Researcher: A lone tryptophan sits among the helical residues of this site, on a group II intron maturase-specific domain-containing protein from Actinomycetes.

The target is: MFTSFMPAISRDALKKIGAQVRSWRLHQRTNQSFADLARKINPVVRGWMNYYGAFYRSALYPLLTRINAYLMRWVRKKYRRLKGRRKAQQAWQGVTERYPRFFAHWTWVNTGPAVW

The starting nanobody is: EVQLVESGGGLVQPGGSLRLSCAASGFTEGMIYMSWVRQAPGKGLEWIGRIYYSGSTNYNPSLKSLVTISRDNSKNTLYLQMNSLRAEDTATYYCATGVFDIDYFNLKDYWGQGTTVTVSS

In silico complex, binder last:
């Protein structure tokens, strides 16, 4: 008996996506609005979800989660009242539950990494 | 912009129950959570719990067995059900909300004026 291999997103493609996410430096864009960030990345992220989601959406989850980590760092850097982890998590939960489509990838992943 | 008015406070006997209400009015479209907080005489603020737009709740672990938070989305009204009340539950009870501007990720807190609960024989 032989196990067939399922197609998967390549390591090179994941590295390219990761490099692009890092290049956005979302966490440093505190002179921009949250809407500006969404306008910048949503077309690109939606493209990734459409192209790669037809094969293995779960392969994108770590990269999409990383976007949320950058966004949370932006929140905590921009707003003194949200600098504490607990307060930032409370705001994040409220925002993602009320505005679940503000970022394209929030329909798939609206949580950050286990440690913010 | 957002006004919060608590009601339902008063005198109650030990072992009794009480339901507090908090009516939100004005510009409520940005509210992402509502909270109950209390302050006993001469003490600091004590967080009771929070309810999110979705209905998800978080409670202060020390009060979880004694309280239930709920809301009526159609009336923008928050409720606090308290059971088995004791003298140490005597406090002013405040409603608070986080109002969010999604475009700027700008969060502001609004507080009600409070309603007083006295637990006494």
């Amino acid at each position: 008996m032989f196990t067939s291999f399922m197609p998967a997103i390549s390591r090179d493609a994941l590295k390219k996506i990761g490099a692009q996410v890092r290049s956005w430096r979302l966490h440093q864009r505190t002179n921009q609005s949250f809407a500006d960030l969404a306008r910048k990345i949503n077309p690109v992220v939606r493209g990734w979800m459409n192209y790669y989601g037809a094969f293995y959406r779960s392969a994108l989850y770590p990269l999409l989660t990383r976007i949320n980590a950058y966004l949370m760092r932006w929140v905590r850097k921009k707003y003194r009242r949200l600098k504490g982890r607990r307060k930032a998590q409370q705001a994040w939960q409220g925002v993602t539950e009320r505005y679940p489509r503000f970022f394209a990838h929030w329909t798939w992943v609206n949580t950050g990494p286990a440690v913010w | 912009e957002v006004q919060l008015v608590e009601s339902g406070g008063g005198l109650v006997q030990p072992g009794g129950s009480l339901r507090l209400s908090c009516a939100a009015s004005g510009f409520t479209e940005g509210m992402i959570y509502m909270s109950w907080v209390r302050q006993a005489p001469g003490k600091g603020l004590e967080w009771i719990g929070r309810i999110y737009y979705s209905g998800s709740t978080n409670y202060n672990p020390s009060l979880k067995s004694l309280v239930t938070i709920s809301r009526d989305n159609s009336k923008n009204t928050l409720y606090l059900q308290m059971n088995s009340l004791r003298a140490e539950d005597t406090a002013t009870y405040y409603c608070a909300t986080g109002v969010f501007d999604i475009d700027y990720f700008n969060l502001k807190d609004y507080w009600g004026q409070g309603t007083t609960v006295t637990v006494s024989s």

How do they meet?

Modeller: Every structure and binding outcome here is computed, and none is measured. Numbering runs sequentially along each chain, without an antibody scheme. The binder's CDR1 and CDR2 loops lie along the target helix from Q90 to R98, while CDR3 covers a hydrophobic patch around target W74.

Researcher: Could G98D, in CDR3, give the binder a tighter hold?

Modeller: Yes, a tighter hold is predicted. Glycine has no steady contact, whereas aspartate forms salt bridges with target R81 and K87. That apparently outweighs losing the bonds from binder L107 and D109 to R81. This becomes the parent, the design the next step builds on.

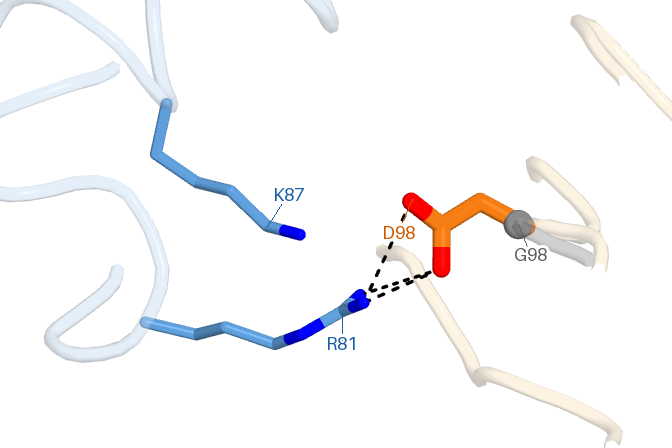
G98D near target R81 and K87, with the old side chain gray, the new one orange and target residues blue. These views use one predicted model apiece and draw its polar contacts as dashes; only those that persist from model to model count as bonds in the text.

Researcher: Explain what D98E with K108M, both in CDR3, does to binding.

Modeller: The pair severely impairs predicted binding. No reliable pose emerges, so contacts cannot explain it. Glutamate may be too long for the aspartate's salt bridges, but either replacement could be responsible. The parent stays.

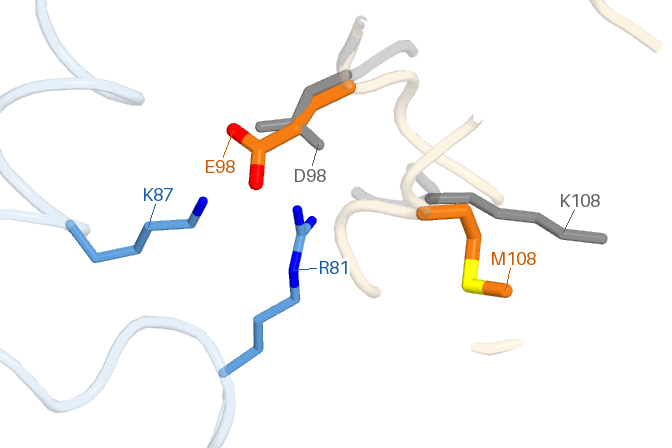
D98E and K108M laid onto the parent's pose, with target R81 and K87.

Researcher: Good or bad for binding: F105L with K108W, in CDR3?

Modeller: Bad, by prediction. Binder F105 nestles against target F34, W74, V75, Y79, L82 and V95; leucine keeps only W74 and Y79. Binder D103 loses its backbone bonds to target F34 and A35, and W108 finds no steady partner. Lost packing is a plausible cause, though the replacements are not separated.

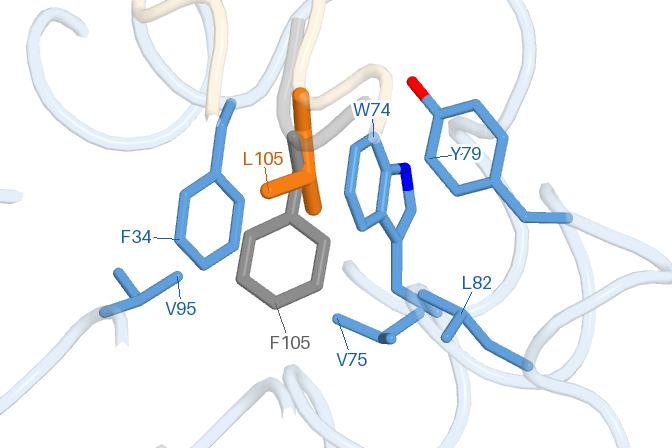
F105L with target F34, W74, V75, Y79, L82 and V95.

Researcher: Does E29Y, in CDR1, hurt binding?

Modeller: No, predicted binding is essentially unchanged. A backbone hydrogen bond to target R98 gives way to glancing contact with R98 and Y99, suggesting that bond matters little. Level results leave the parent in place.

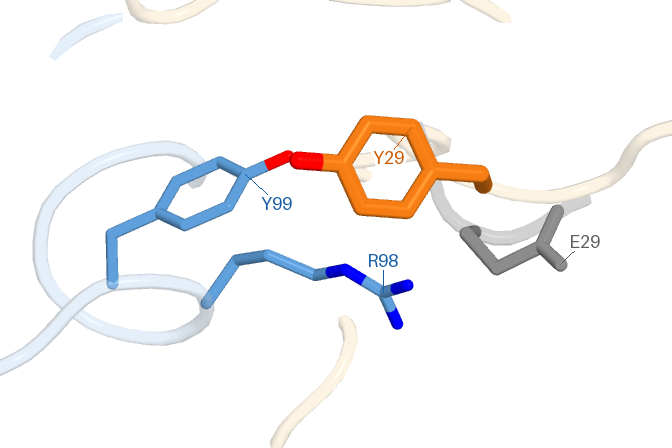
E29Y beside target R98 and Y99.

Researcher: How does N106S, in CDR3, look for binding?

Modeller: Poor; modelled binding deteriorates. Asparagine rests against target Y79, while the shorter serine hardly reaches it, probably giving up useful packing.

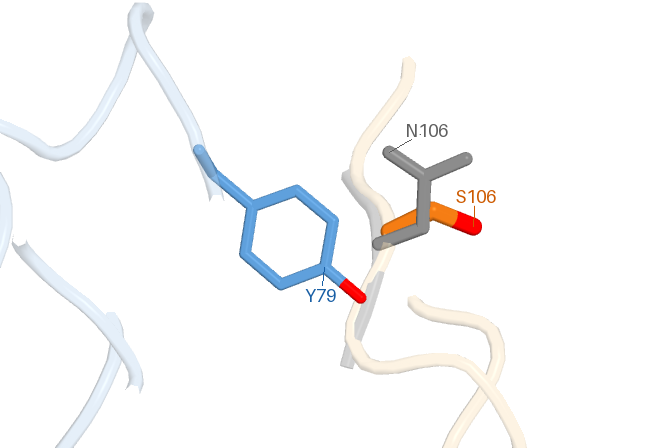
N106S beside target Y79.

Researcher: What happens when the binder carries E29D in CDR1 and F100L in CDR3?

Modeller: Binding is predicted to improve greatly, and both enter the parent. Leucine meets target V95 and Y99 just as phenylalanine does, while D29 trades the backbone bond to target R98 for light contact. The contacts neither explain the gain nor show which replacement earns it.

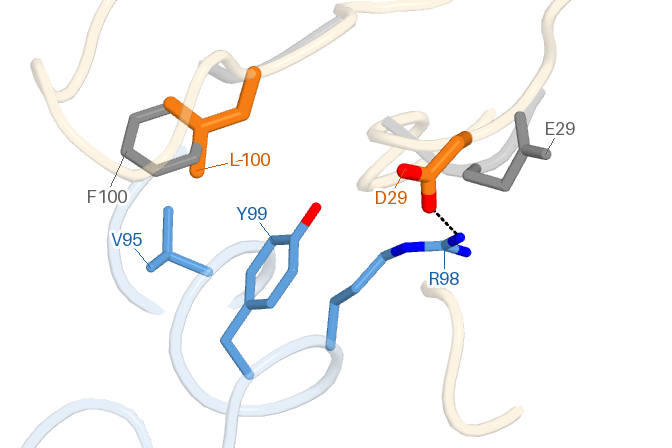
F100L and E29D with target V95, R98 and Y99.

Researcher: Could G30D, in CDR1, tighten the hold?

Modeller: No, the predicted hold stays similar. Glycine only grazes target R98 and Y99; aspartate adds a hydrogen bond to Y99, which may merely repay the cost of shedding water.

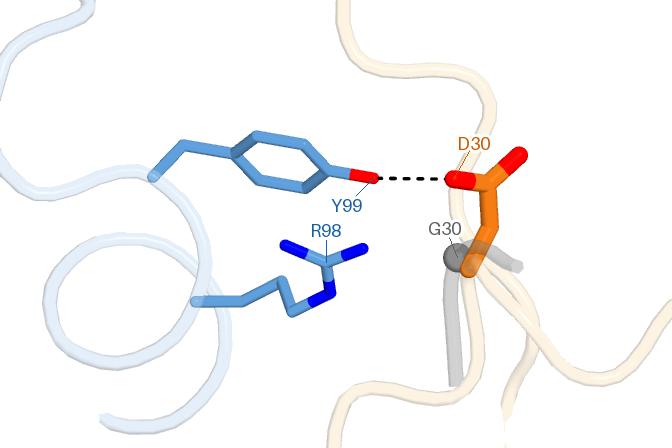
G30D near target R98 and Y99.

Researcher: Explain what the reversal L100F does to binding.

Modeller: It sharply impairs predicted binding. With binder D29 retained, this step shows that leucine itself matters. Both side chains touch target V95 and Y99, but with phenylalanine here, binder F105 loses target A91. Perhaps the bulkier ring disturbs how CDR3 settles.

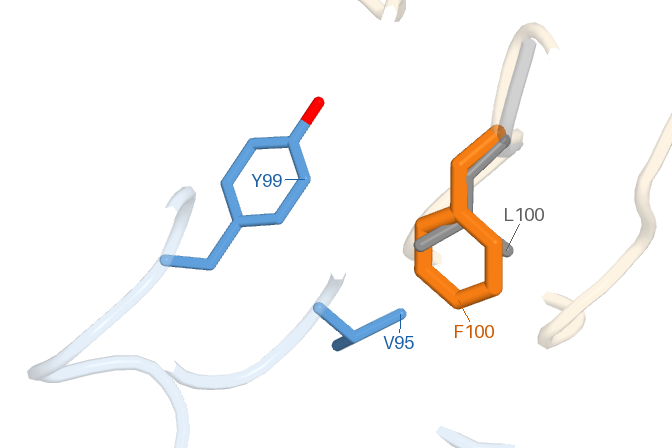
L100F with target V95 and Y99.

Researcher: Good or bad: R50Y in CDR2 with F105Y in CDR3?

Modeller: Very bad, in the prediction. Y50 keeps arginine's packing against target Q90 and adds a hydrogen bond, but Y105 leaves the whole hydrophobic patch for target S33. The patch may not tolerate a buried hydroxyl, although R50Y could share the blame.

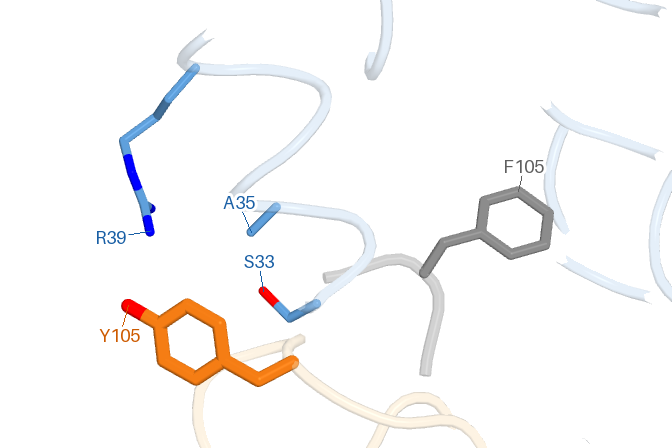
F105Y, with the old binder laid onto the new pose, near target S33, A35 and R39.

Researcher: Does L107A, in CDR3, hurt binding?

Modeller: Yes, it hurts predicted binding badly. Leucine leans on target L82, whereas alanine just brushes R81, and binder L100 loses target Y99. A methyl group seems too small to support the loop here.

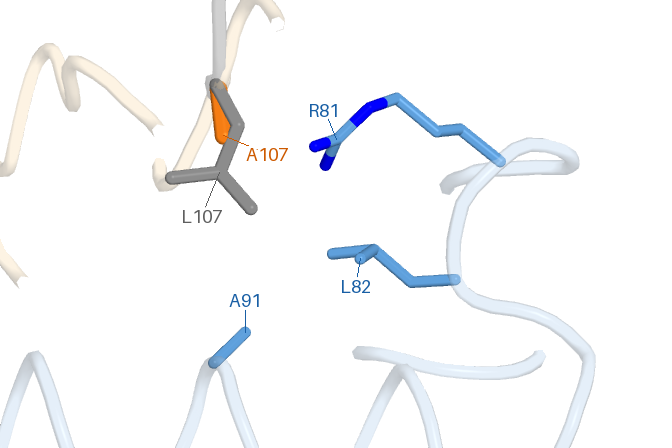
L107A with target R81, L82 and A91.

Researcher: How does G30M look?

Modeller: Unremarkable, with computed binding unchanged. Methionine only skims target Y99, so its hydrophobic length apparently finds little to cover.

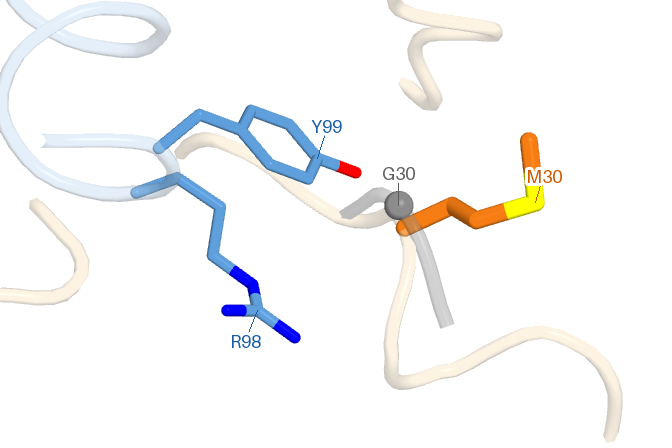
G30M near target R98 and Y99.

Researcher: What happens with Y33L, in CDR1?

Modeller: Binding is expected to deteriorate steeply. Leucine still touches target Q90 but cannot make tyrosine's hydrogen bond to K87, and binder L100 comes away from target V95 and Y99. New hydrogen bonds elsewhere seem not to compensate.

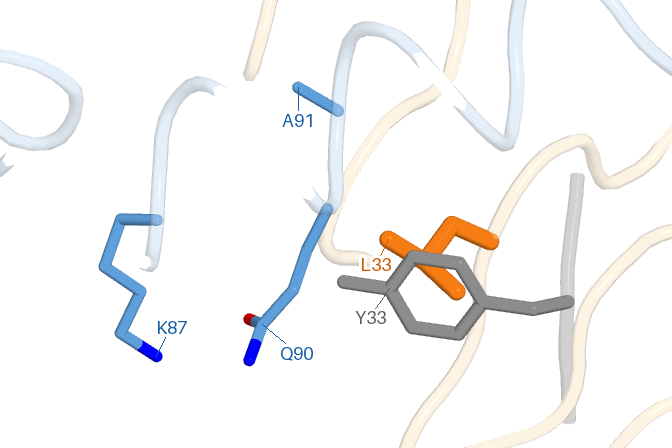
Y33L with target K87, Q90 and A91.

Researcher: Could Y52F, in CDR2, give a tighter hold?

Modeller: No, a much looser hold is predicted. Both rings lie against target Q93, G94 and E97, so the contacts leave this unexplained. Only the hydroxyl is removed, which suggests a polar role for it.

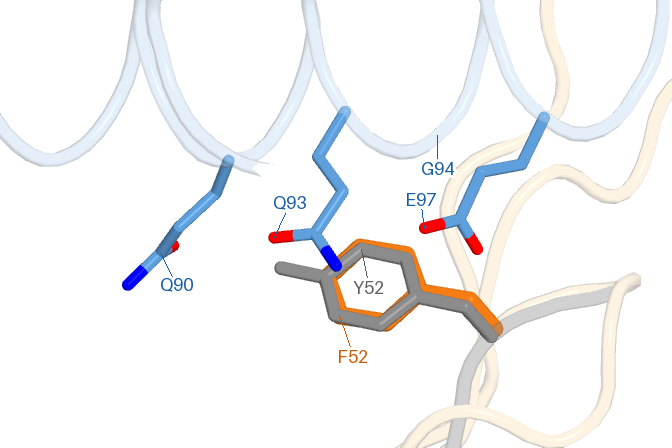
Y52F with target Q90, Q93, G94 and E97.

Researcher: Explain what the neighbouring Y53E does.

Modeller: It leaves modelled binding about the same. Tyrosine lies against target R98, while glutamate touches E97 instead. The ring appears dispensable.

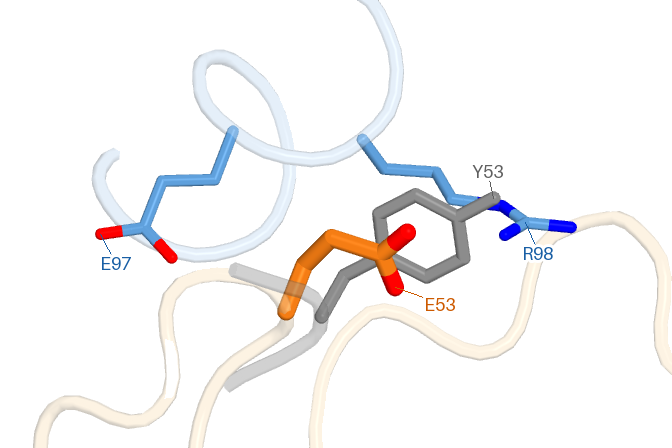
Y53E beside target E97 and R98.

Researcher: Good or bad: F105L alone?

Modeller: Bad, as computed. Leucine retains target F34, W74, V75, Y79 and V95 but misses L82 and A91. Being hydrophobic seems insufficient; the patch probably needs the ring's breadth.

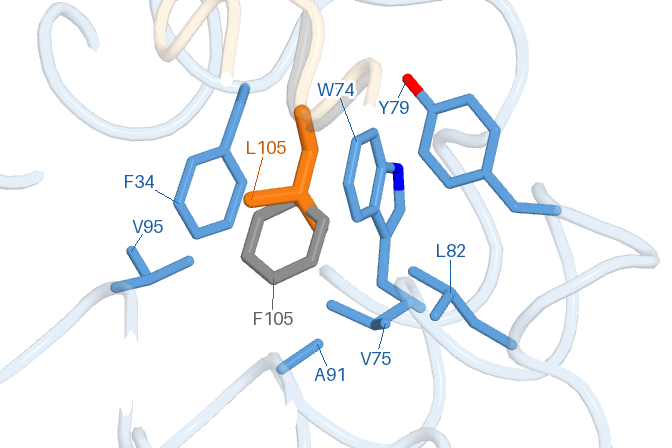
F105L with target F34, W74, V75, Y79, L82, A91 and V95.

Researcher: Does M34S, in CDR1, hurt binding?

Modeller: No, it is predicted to help, and it joins the parent. Neither residue steadily touches the target, and some packing elsewhere disappears, so contacts do not account for the gain. An indirect effect on loop shape is possible.

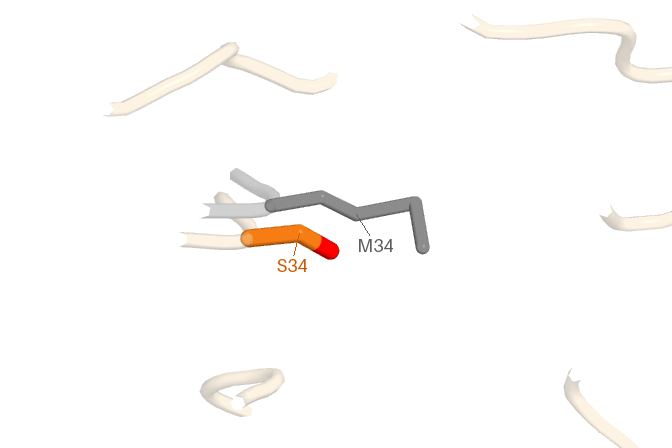
M34S, with no target residue close enough to draw.

Researcher: How does G30E in CDR1 look alongside Y104V in CDR3?

Modeller: Poor; predicted binding deteriorates. Valine preserves the backbone hydrogen bond to target Y79 but loses tyrosine's packing against target S33. Glutamate, like glycine, scarcely reaches target R98 and Y99. The earlier tolerance at binder position 30 casts suspicion on Y104V without isolating it.

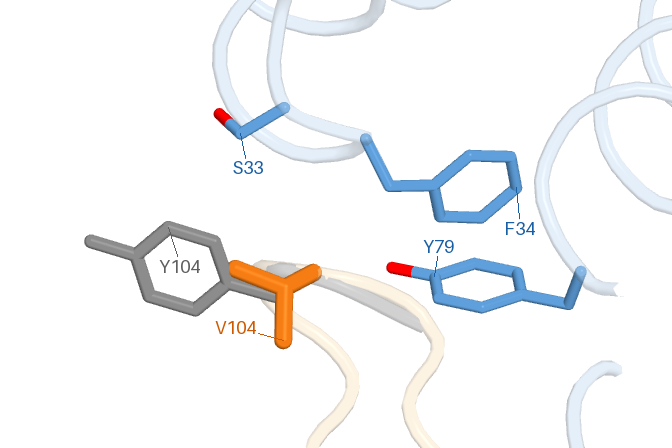
Y104V with target S33, F34 and Y79.

Researcher: What happens when the binder carries I32V in CDR1 and N106Y in CDR3?

Modeller: Binding is expected to stay level. Valine keeps isoleucine's contacts with target G94 and R98. Position 106 goes from brushing target Y79 to resting on R81, while binder D109 loses its salt bridge to that arginine. Gains and losses may cancel, and neither replacement is kept.

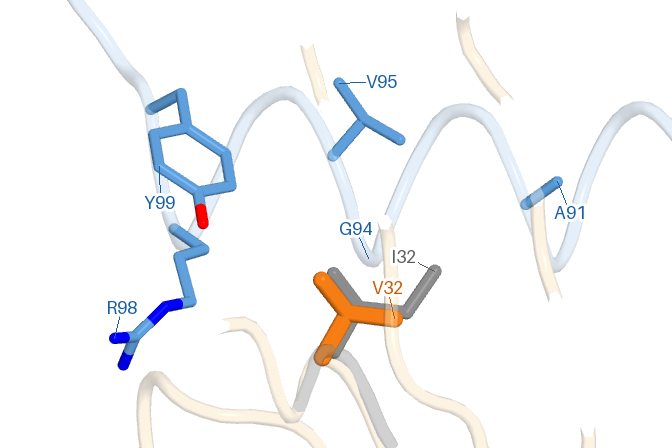
I32V with target A91, G94, V95, R98 and Y99.

Researcher: Which design comes out best?

Modeller: The one carrying E29D, M34S, G98D and F100L. It is predicted to bind far better than the start, with a confidently modelled interface.

Its sequence is: EVQLVESGGGLVQPGGSLRLSCAASGFTDGMIYSSWVRQAPGKGLEWIGRIYYSGSTNYNPSLKSLVTISRDNSKNTLYLQMNSLRAEDTATYYCATDVLDIDYFNLKDYWGQGTTVTVSS

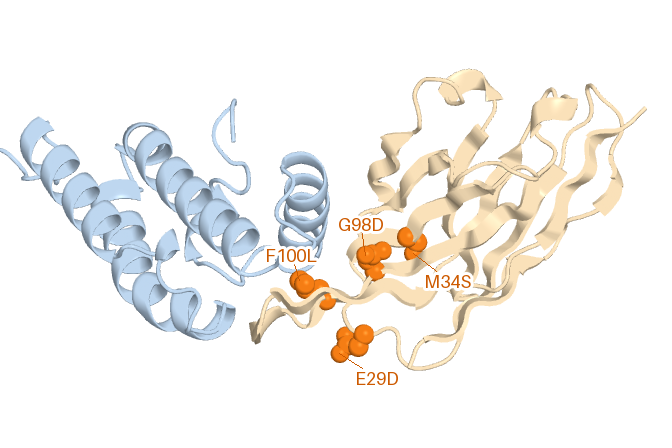
The final complex, with the target pale blue, the binder pale orange and side chains that differ from the start as orange spheres.

Researcher: What does this target want from a binder?

Modeller: The predictions favor a closely fitted hydrophobic CDR3: phenylalanine at 105 in the patch around target W74, leucine at 100 against target V95, and leucine over alanine at 107. Binder I102 and the backbone of D103 also engage the target, though neither position is varied.

Around that core, they favor aspartate at binder 98, facing target R81, and tyrosines at 33 and 52 along the helix, where Y52 hydrogen-bonds to target Q93 in the final model. Serine is preferred to methionine at binder 34, apparently indirectly. Binder positions 29, 30 and 53 look more forgiving.

They argue against phenylalanine at 100 or 52, leucine at 33 or 105, and serine at 106. D98E, Y104V and F105Y also look risky, though each appears only alongside another replacement.